# Side-chain recognition between a nanobody and MsrA

The target was bacterial peptide methionine sulfoxide reductase MsrA.

Target sequence: MKKAYFAGGCFWGVEHLMKKIPGVLDVFSGYMGGHIDNPSYEQVCTKLTGHIETVEVVYDETKVDFTTLAKAFFEIHDPSQEGGQGPDMGPQYISAIFYNNESEKECAEDLIKILESSGLNVVTELIPVKTFWKAEEYHQNYYTKTGKTPYCHTYKKRF

Starting nanobody, numbered sequentially rather than by an antibody scheme: QVQLVETGGGLVQTGGSLRLSCKASGRTDSIYVMGWFRQAPGKERDFVAKIVWSDDTTTYADSVKGRFTISRDNASNMVYLLMNNLKPEDTAVYYCAASAWILRRGRRSRFQHYWGQGTQVTVSS

Co-folded model of the target and the binder:
């Protein structure tokens, strides 16, 4: 099994929708990219730590590939929104892919080219993977636990 | 591309006051938020206070609320932390921090984060 890392605004919504992809084994909400270790949600909400709300997607590479996951990621959020996602604004809510290797980076670049050729001004950042800090347990499976639905993550076909 | 320099630390007795200053220089027009963290010996850096650059909205950690005041002077690119009624548990290195926009192809797609070098505050009994 492999792991991939996506940031597309509030991690509750990204977690919820990415879990539905066949071949995904689990998705965890957490933080990546910042300057402090073992961050709390409150610290990340200061907007000063550099951490981005990120999901860790654990997947069976015999059933689904990174390209499929990245396409789904681009289809469940607005990759053209500057500085946030929906009503959530700030550095912790930017659109990003944290890549493990050059193959993932090149895949993401190719998908961005397709989106840009269709008229989107893609702002998604491609960042080398760093330590993933799993968020507090109450963040995990938030929408399943509460029965609510994401307020700013919906599917839109882009590929 | 943003530099932060803290001043104003020092030794003060319990119940006393200090004012910390942070001078921002460089691409200061890109600053989104600035604030203060502190690190006591053997502890991790803790949030103290922040101020949002566009509207001066302030936020404080519970441990300092009512005692500390963050403010800024737009003309000089200064951020201040006025610390009143100081206690020994406020002893720490205080760091100025900033989050600033990065423009890529004319768009604000990412942030850069900056820390100052820190200034020591010591509160004696």
């Amino acid at each position: 099994m492999k792991k991939a890392y996506f940031a597309g605004g509030c991690f509750w919504g990204v977690e919820h929708l990415m879990k539905k992809i066949p071949g995904v084994l689990d998705v965890f909400s957490g933080y990546m990219g910042g300057h402090i270790d073992n961050p709390s949600y409150e610290q990340v909400c200061t907007k000063l730590t550099g951490h981005i709300e990120t999901v860790e997607v654990v997947y069976d590479e015999t059933k689904v590939d990174f390209t499929t996951l990245a396409k789904a990621f681009f289809e469940i959020h607005d990759p053209s929104q500057e500085g946030g996602q929906g009503p959530d604004m700030g550095p912790q809510y930017i659109s990003a892919i944290f890549y493990n290797n050059e193959s993932e980076k090149e895949c993401a670049e190719d998908l961005i080219k397709i989106l840009e050729s269709s008229g989107l001004n893609v702002v998604t950042e491609l960042i080398p993977v760093k330590t993933f800090w799993k968020a507090e347990e109450y963040h995990q499976n938030y929408y399943t636990k509460t029965g609510k639905t994401p307020y700013c993550h919906t599917y839109k076909k882009r590929f | 591309q943003v530099q932060l320099v803290e001043t104003g630390g020092g030794l003060v007795q319990t119940g006393g006051s200090l004012r910390l200053s942070c001078k921002a220089s460089g691409r200061t027009d890109s600053i989104y938020v600035m604030g203060w963290f502190r690190q006591a010996p053997g502890k991790e850096r803790d949030f103290v206070a922040k101020i949002v650059w566009s509207d001066d909205t302030t936020t404080y950690a519970d441990s300092v609320k009512g005692r500390f005041t963050i403010s800024r002077d737009n003309a000089s690119n200064m951020v201040y932390l006025l610390m009143n009624n100081l206690k020994p548990e406020d002893t720490a290195v205080y760091y100025c921090a900033a989050s600033a926009w990065i423009l890529r192809r004319g768009r604000r797609s990412r942030f850069q984060h900056y820390w100052g070098q820190g200034t020591q505050v010591t509160v004696s009994s």

All structures and binding changes described here are computational predictions, not experimental observations.

## CDR1, CDR3 and the target's Lys47–Leu48 loop

The first variant, p.Gly35Leu + p.Arg107Ser, had much weaker predicted binding than the starting design. The binder's Gly35 had grazed the target's Leu48. Its Arg107 had formed a salt bridge with target Glu82, hydrogen-bonded to the Ser80 backbone and lain against Asn121 and Val123. The variant could not be placed reliably, so crowding by leucine and loss of the arginine's contacts both remained possible causes. The starting sequence stayed as the working design.

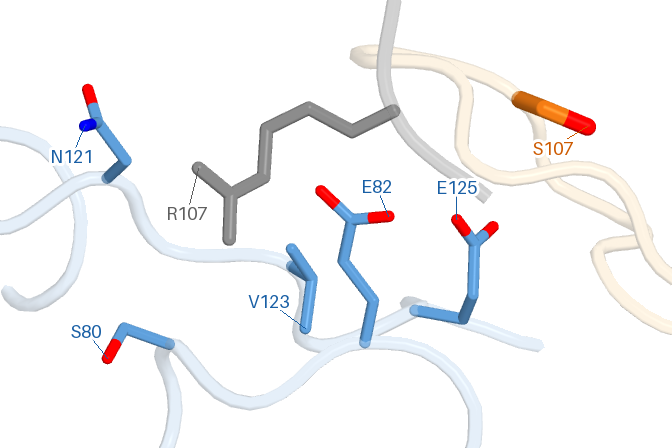
The p.Arg107Ser site near target Glu82, Asn121 and Val123, with the variant laid onto the earlier pose (old side chain gray, new side chain orange, target residues blue). Here and below, any dashes link polar atoms that lie close in one sampled model; only those that persist from model to model count as bonds in the text.

With p.Val33Ser + p.Ala98Met, predicted binding was greatly reduced. The binder's Val33 had packed against target Lys47 and Leu48, which the smaller, polar serine only brushed. Methionine at binder position 98 made no more contact with Leu48 than alanine had, and binder Arg107 left target Asn121 and Val123. Lost nonpolar packing was a plausible cause, although neither substitution was tested alone.

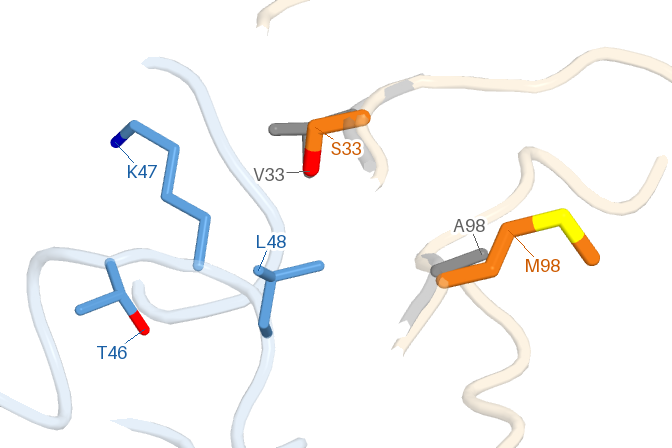
The p.Val33Ser + p.Ala98Met substitutions beside target Thr46, Lys47 and Leu48.

The predicted effect of p.Tyr32Ser + p.Val33Ala was strongly negative. The binder's Tyr32 had rested on target Lys47, Gly90 and Pro91, whereas serine found no lasting contact, and alanine at position 33 merely skimmed target Leu48. New contacts from the binder's framework did not compensate. The result suggested that CDR1 needed enough bulk to cover these target loops.

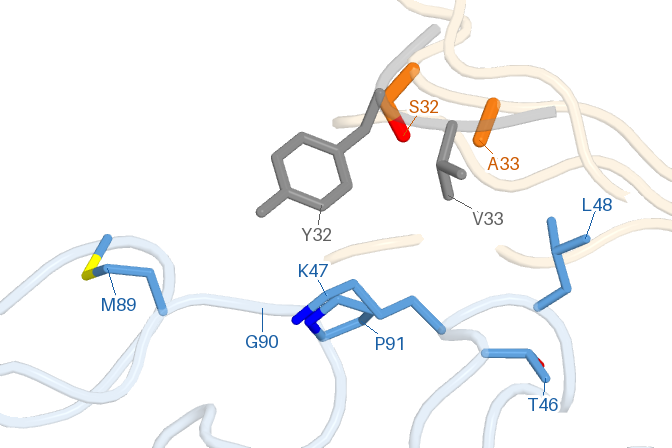
The p.Tyr32Ser + p.Val33Ala substitutions near target Lys47, Leu48, Gly90 and Pro91.

## CDR3 between the target's Glu125, Glu82 and Lys47

Predicted binding was essentially unchanged by p.Arg110Lys. The binder's arginine had packed against target Glu125 and Ile127; lysine kept the positive charge and the Glu125 contact but lost Ile127. The guanidinium group thus appeared dispensable here. The substitution was not carried forward.

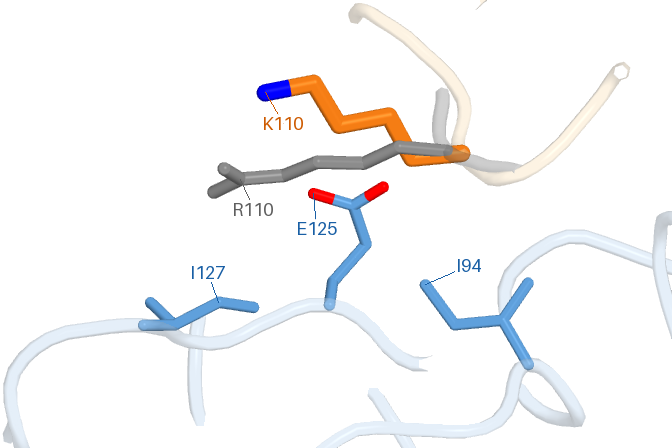
The p.Arg110Lys substitution near target Ile94, Glu125 and Ile127.

The pair p.Ala97Gly + p.Arg108Asn also had a roughly neutral predicted effect and was not retained. Binder position 97 stayed at the fringe of target Leu48. Binder Arg108 had hydrogen-bonded through its backbone to target Glu82 and Gly83, while asparagine only brushed Glu82. The binder's Trp101 and Ser109 both gained contacts with Glu82, which may have offset that loss and some reduced CDR1 packing.

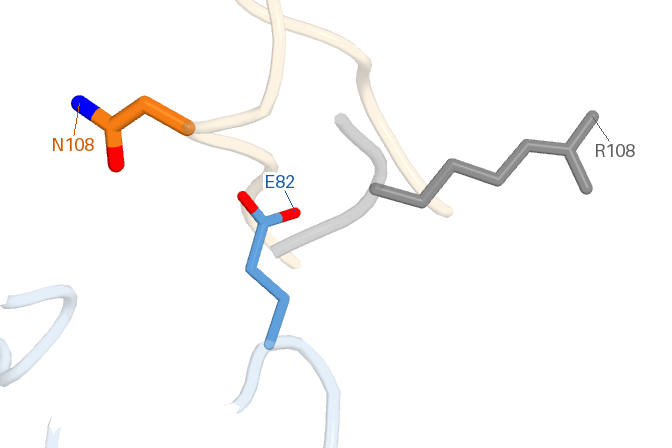
The p.Arg108Asn site beside target Glu82, with the old binder laid onto the new pose.

The substitution p.Ser99Thr improved predicted binding. The binder's serine had sat loosely near target Lys47, Leu48 and Pro91. Threonine hydrogen-bonded to the Lys47 backbone and packed against Pro91. It retains serine's hydroxyl and adds a methyl group, a combination that probably suited a polar backbone lying beside a nonpolar ring. The gain came even though binder Arg104 and Arg105 lost their salt bridges to target Glu125 and Glu116, respectively. This variant became the working design.

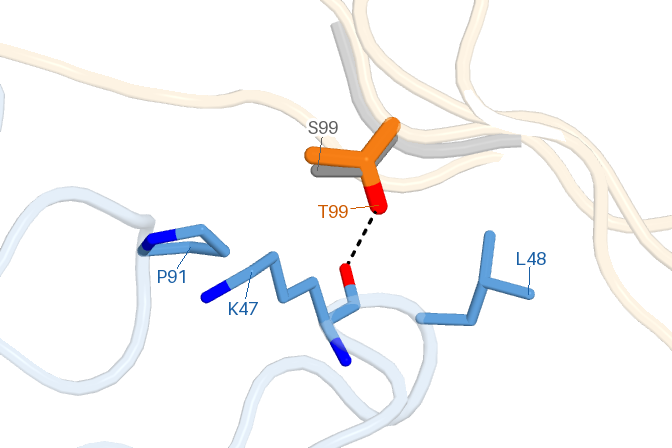
The p.Ser99Thr substitution beside target Lys47, Leu48 and Pro91.

## Around the target's Pro91 and Val122

For p.Tyr32Phe + p.Thr99Ile, predicted binding was far weaker than for the working design, and no dependable complex emerged. Each substitution removed a binder hydroxyl. Tyr32 had been making packing contacts that phenylalanine might preserve, whereas isoleucine's side chain could not reproduce the hydrogen bond from Thr99 to the target's Lys47 backbone. That made position 99 the likelier cause, without proving it.

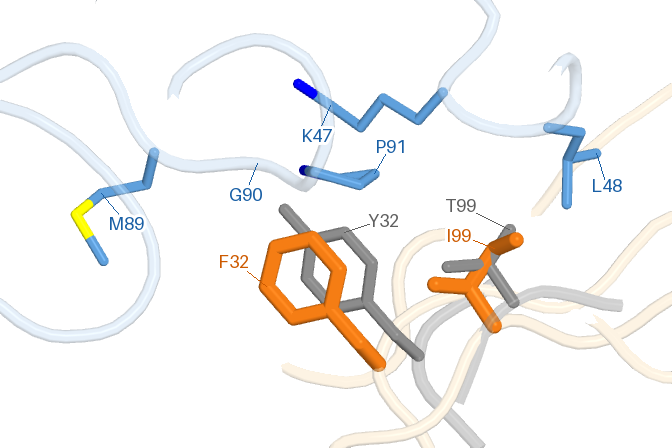
The p.Tyr32Phe + p.Thr99Ile substitutions near target Lys47, Gly90 and Pro91.

Combining p.Arg108Tyr + p.Phe111Lys sharply reduced predicted binding and left the binder's position uncertain. In the working design, binder Arg108 formed a salt bridge with target Glu82, and binder Phe111 covered target Gly83, Gly90, Pro91 and Ile94. The variant removed the charge facing an acid and introduced one at a largely nonpolar patch. Either mismatch could have been responsible.

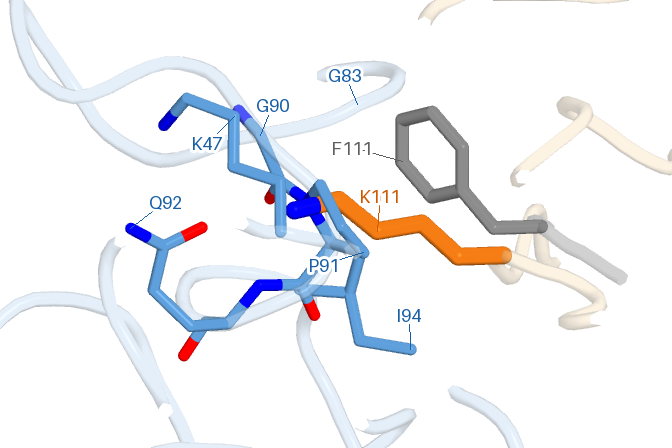
The p.Phe111Lys site near target Gly83, Gly90, Pro91 and Ile94, with the variant laid onto the earlier pose.

A strongly negative predicted effect followed p.Gly35Lys + p.Arg107Tyr, again with no reliable arrangement of the two proteins. Binder Arg107, by then hydrogen-bonded to the target's Val122 backbone, gave way to a stiffer aromatic residue. Lysine added bulk and charge where binder Gly35 had been close to the nonpolar target Leu48. As in the first variant, the two effects could not be separated.

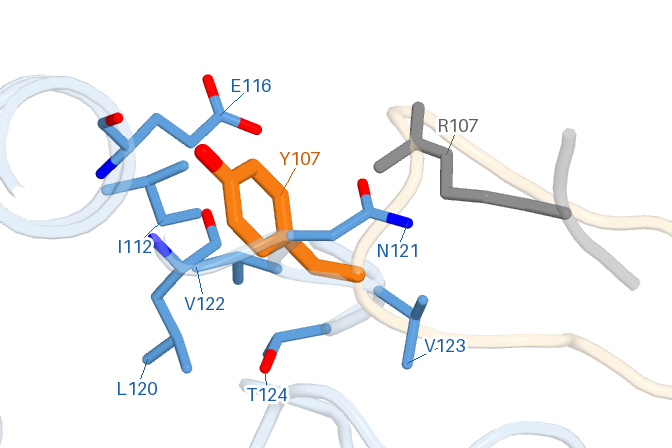
The p.Arg107Tyr site near target Glu116, Asn121, Val122 and Val123, with the variant laid onto the earlier pose.

On its own, p.Arg107Ile left predicted binding about the same and was not adopted. Isoleucine gave up the hydrogen bond to the target's Val122 backbone and packed against target Glu82 instead. Arginine was therefore not essential at this binder position. That shifted suspicion toward Gly35 in the earlier pairs, though serine and tyrosine need not behave like isoleucine.

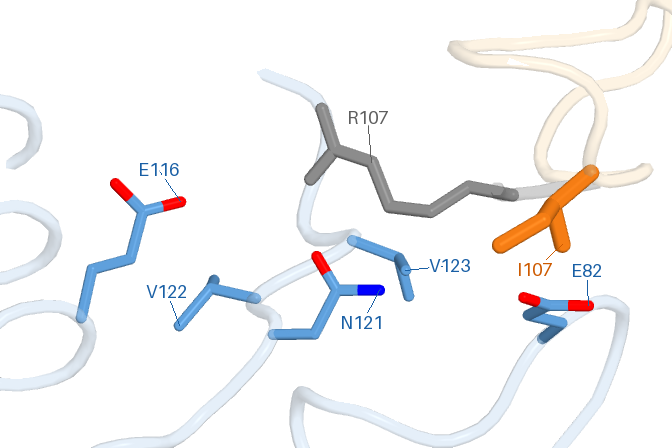
The p.Arg107Ile substitution near target Glu82, Asn121, Val122 and Val123.

Predicted binding was much weaker with p.Thr99Ala + p.Phe111Tyr. Alanine at binder position 99 lost both the hydrogen bond to target Lys47 and the packing on Pro91. Tyrosine at binder position 111 kept phenylalanine's contacts and added a hydrogen bond to the target's Gly83 backbone. The contacts pointed to the missing threonine, although a cost from the added hydroxyl could not be excluded.

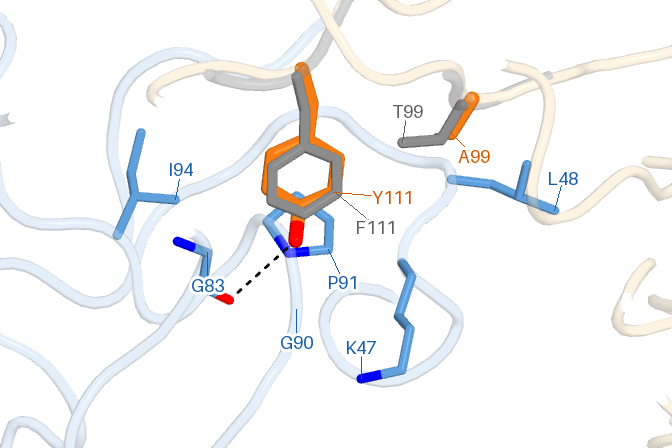
The p.Thr99Ala + p.Phe111Tyr substitutions near target Lys47, Gly83, Pro91 and Ile94.

The single substitution p.Thr99Ile greatly reduced predicted binding and gave no trustworthy structure. Isoleucine is branched like threonine, but it is larger and has no hydroxyl to offer the target's Lys47 backbone. Lost hydrogen bonding, crowding or both probably mattered. This substitution was sufficient to account for the earlier loss with p.Tyr32Phe + p.Thr99Ile.

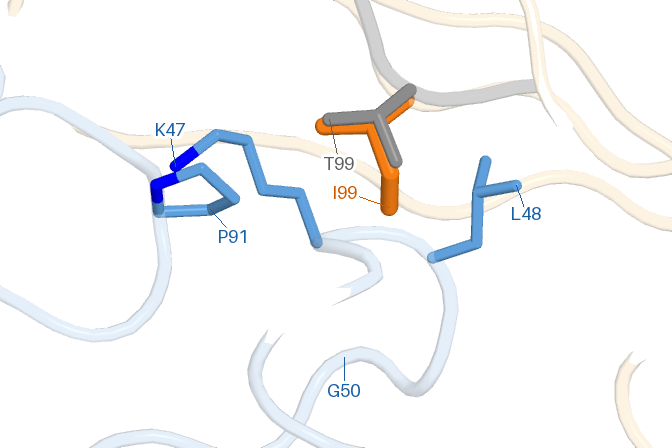
The p.Thr99Ile substitution near target Lys47, Leu48, Gly50 and Pro91.

## The target's Glu125 strand and the loop around Leu48

With p.Ser109Thr + p.His113Val, predicted binding was stronger. The binder's Ser109 had packed on target Val123; threonine kept that contact and also packed against and hydrogen-bonded to Glu125. At binder position 113, histidine had touched target His35, Gly50 and Pro91, whereas valine met His35 and Leu48, a natural partner for a small hydrophobic group. Binder Trp101 gained contacts with target Gly90, Pro91 and Ile94, while binder Phe111 left Gly83 and Gly90. Neither substitution could be credited alone, and both entered the working design.

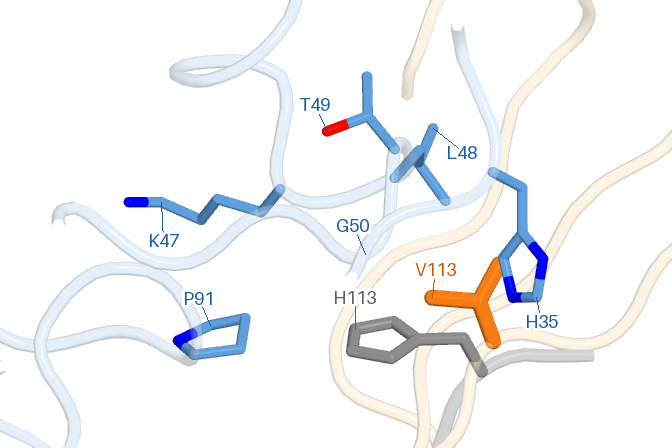
The p.His113Val substitution near target His35, Leu48, Gly50 and Pro91.

The variant p.Gly35Ala + p.Phe111Trp had a large negative predicted effect and no well-defined binding mode. Binder Phe111 had been lying against target Gly50, Ile52, Pro91 and Ile94, where tryptophan may have been too large. Alanine added only a methyl group near target Leu48, yet every variant that replaced binder Gly35 had fared badly. Space may have been tight at either site.

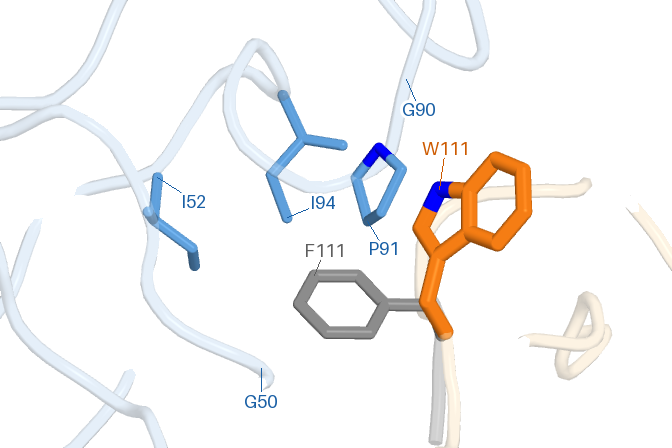
The p.Phe111Trp substitution near target Gly50, Ile52, Pro91 and Ile94.

Predicted binding improved with p.Val52Glu + p.Arg110Gly. The binder's Val52, in CDR2, had made no persistent contact, but glutamate formed a salt bridge with target Lys47. Its negative charge may also have eased the repulsion from binder Lys50, which now lay close to that lysine. Glycine at binder position 110 gave up a salt bridge with target Glu125, while neighboring Phe111 regained target Gly83 and Gly90. Both the new charge pairing and a more flexible CDR3 were possible contributors, and the pair was carried into the working design.

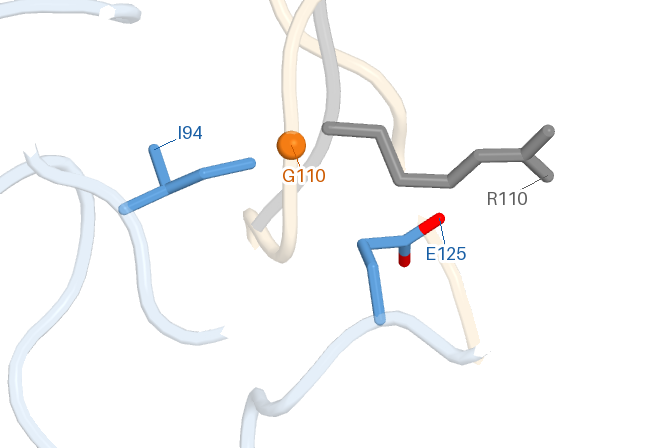
The p.Arg110Gly substitution near target Ile94 and Glu125.

Predicted binding became far weaker with p.Thr99Arg + p.Ile102Leu, and the complex could not be modelled with confidence. Binder Ile102 had made only glancing contact with target Glu125. Arginine, however, put a long, positive side chain where the compact binder Thr99 had linked target Lys47 and Pro91. Crowding or repulsion there would fit the other results at position 99, though the leucine's share was unknown.

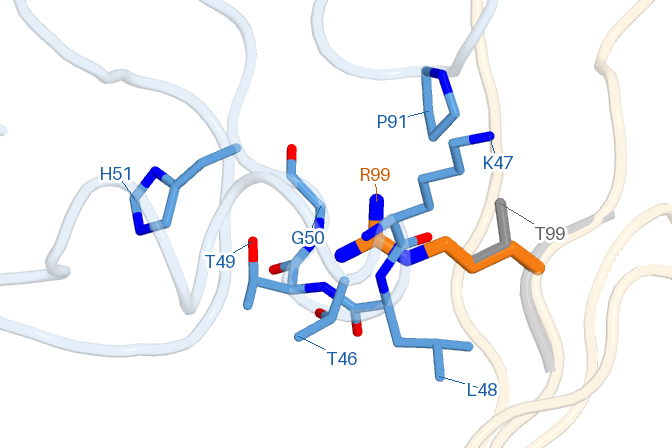
The p.Thr99Arg site near target Lys47, Leu48 and Pro91, with the variant laid onto the earlier pose.

For p.Ala98Asn + p.Thr109Met, the predicted effect was negative, though milder than the preceding loss. Asparagine at binder position 98 remained marginal to target Leu48. Methionine at binder position 109 still touched target Val123 but lost threonine's packing and hydrogen bond with Glu125, and binder Arg104 and Arg107 also lost packing in this region. The missing hydroxyl was a plausible but unconfirmed cause, and the working design was kept.

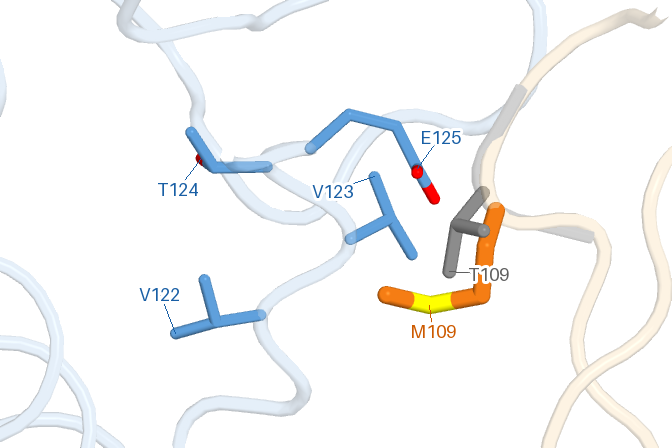
The p.Thr109Met substitution beside target Val122, Val123, Thr124 and Glu125.

## The interface as a whole

The best design carried p.Val52Glu + p.Ser99Thr + p.Ser109Thr + p.Arg110Gly + p.His113Val. Its predicted binding was much stronger than that of the starting nanobody, and its interface was modelled with confidence.

Final sequence: QVQLVETGGGLVQTGGSLRLSCKASGRTDSIYVMGWFRQAPGKERDFVAKIEWSDDTTTYADSVKGRFTISRDNASNMVYLLMNNLKPEDTAVYYCAATAWILRRGRRTGFQVYWGQGTQVTVSS

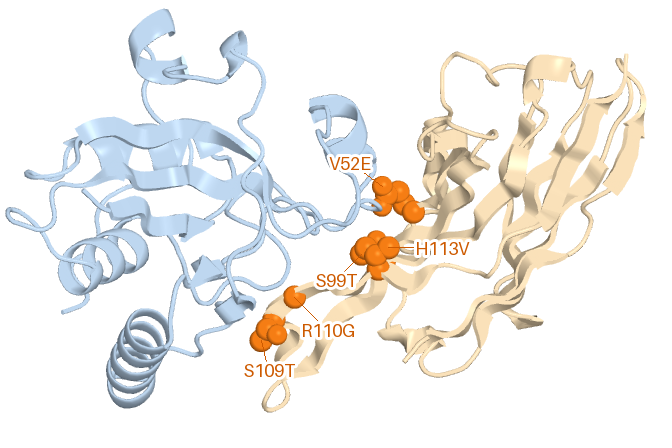
The whole final complex, with the target in pale blue, the binder in pale orange and the side chains that differ from the start as orange spheres.

The predictions favored a close fit around the target's Thr46–Leu48 loop. The clearest preference was for threonine at binder position 99, small enough to fit and able both to hydrogen-bond to target Lys47 and to pack on Pro91. Around it, binder Val33, Phe37 and Val113 gave nonpolar cover to target Leu48, while binder Phe47 and Lys50 held Thr46. An acid at binder position 52 complemented target Lys47, although it was tested only together with p.Arg110Gly.

The target's Gly90, Pro91 and Ile94 patch suited aromatic rings, supplied by binder Tyr32 and Phe111. Along the target's Val123 and Glu125, the favored design placed a small hydroxyl-bearing residue, binder Thr109. Binder Arg104, Arg105 and Arg108 paired with target Glu125, Glu116 and Glu82, respectively, but individual arginines were not always needed: binder positions 107, 108 and 110 each tolerated a replacement.

The predictions disfavored isoleucine at binder position 99. On evidence from paired substitutions only, they also argued against alanine or arginine there, shrinking binder Tyr32 or Val33, enlarging Gly35 or Ala98, replacing Phe111, and removing the hydroxyl at position 109.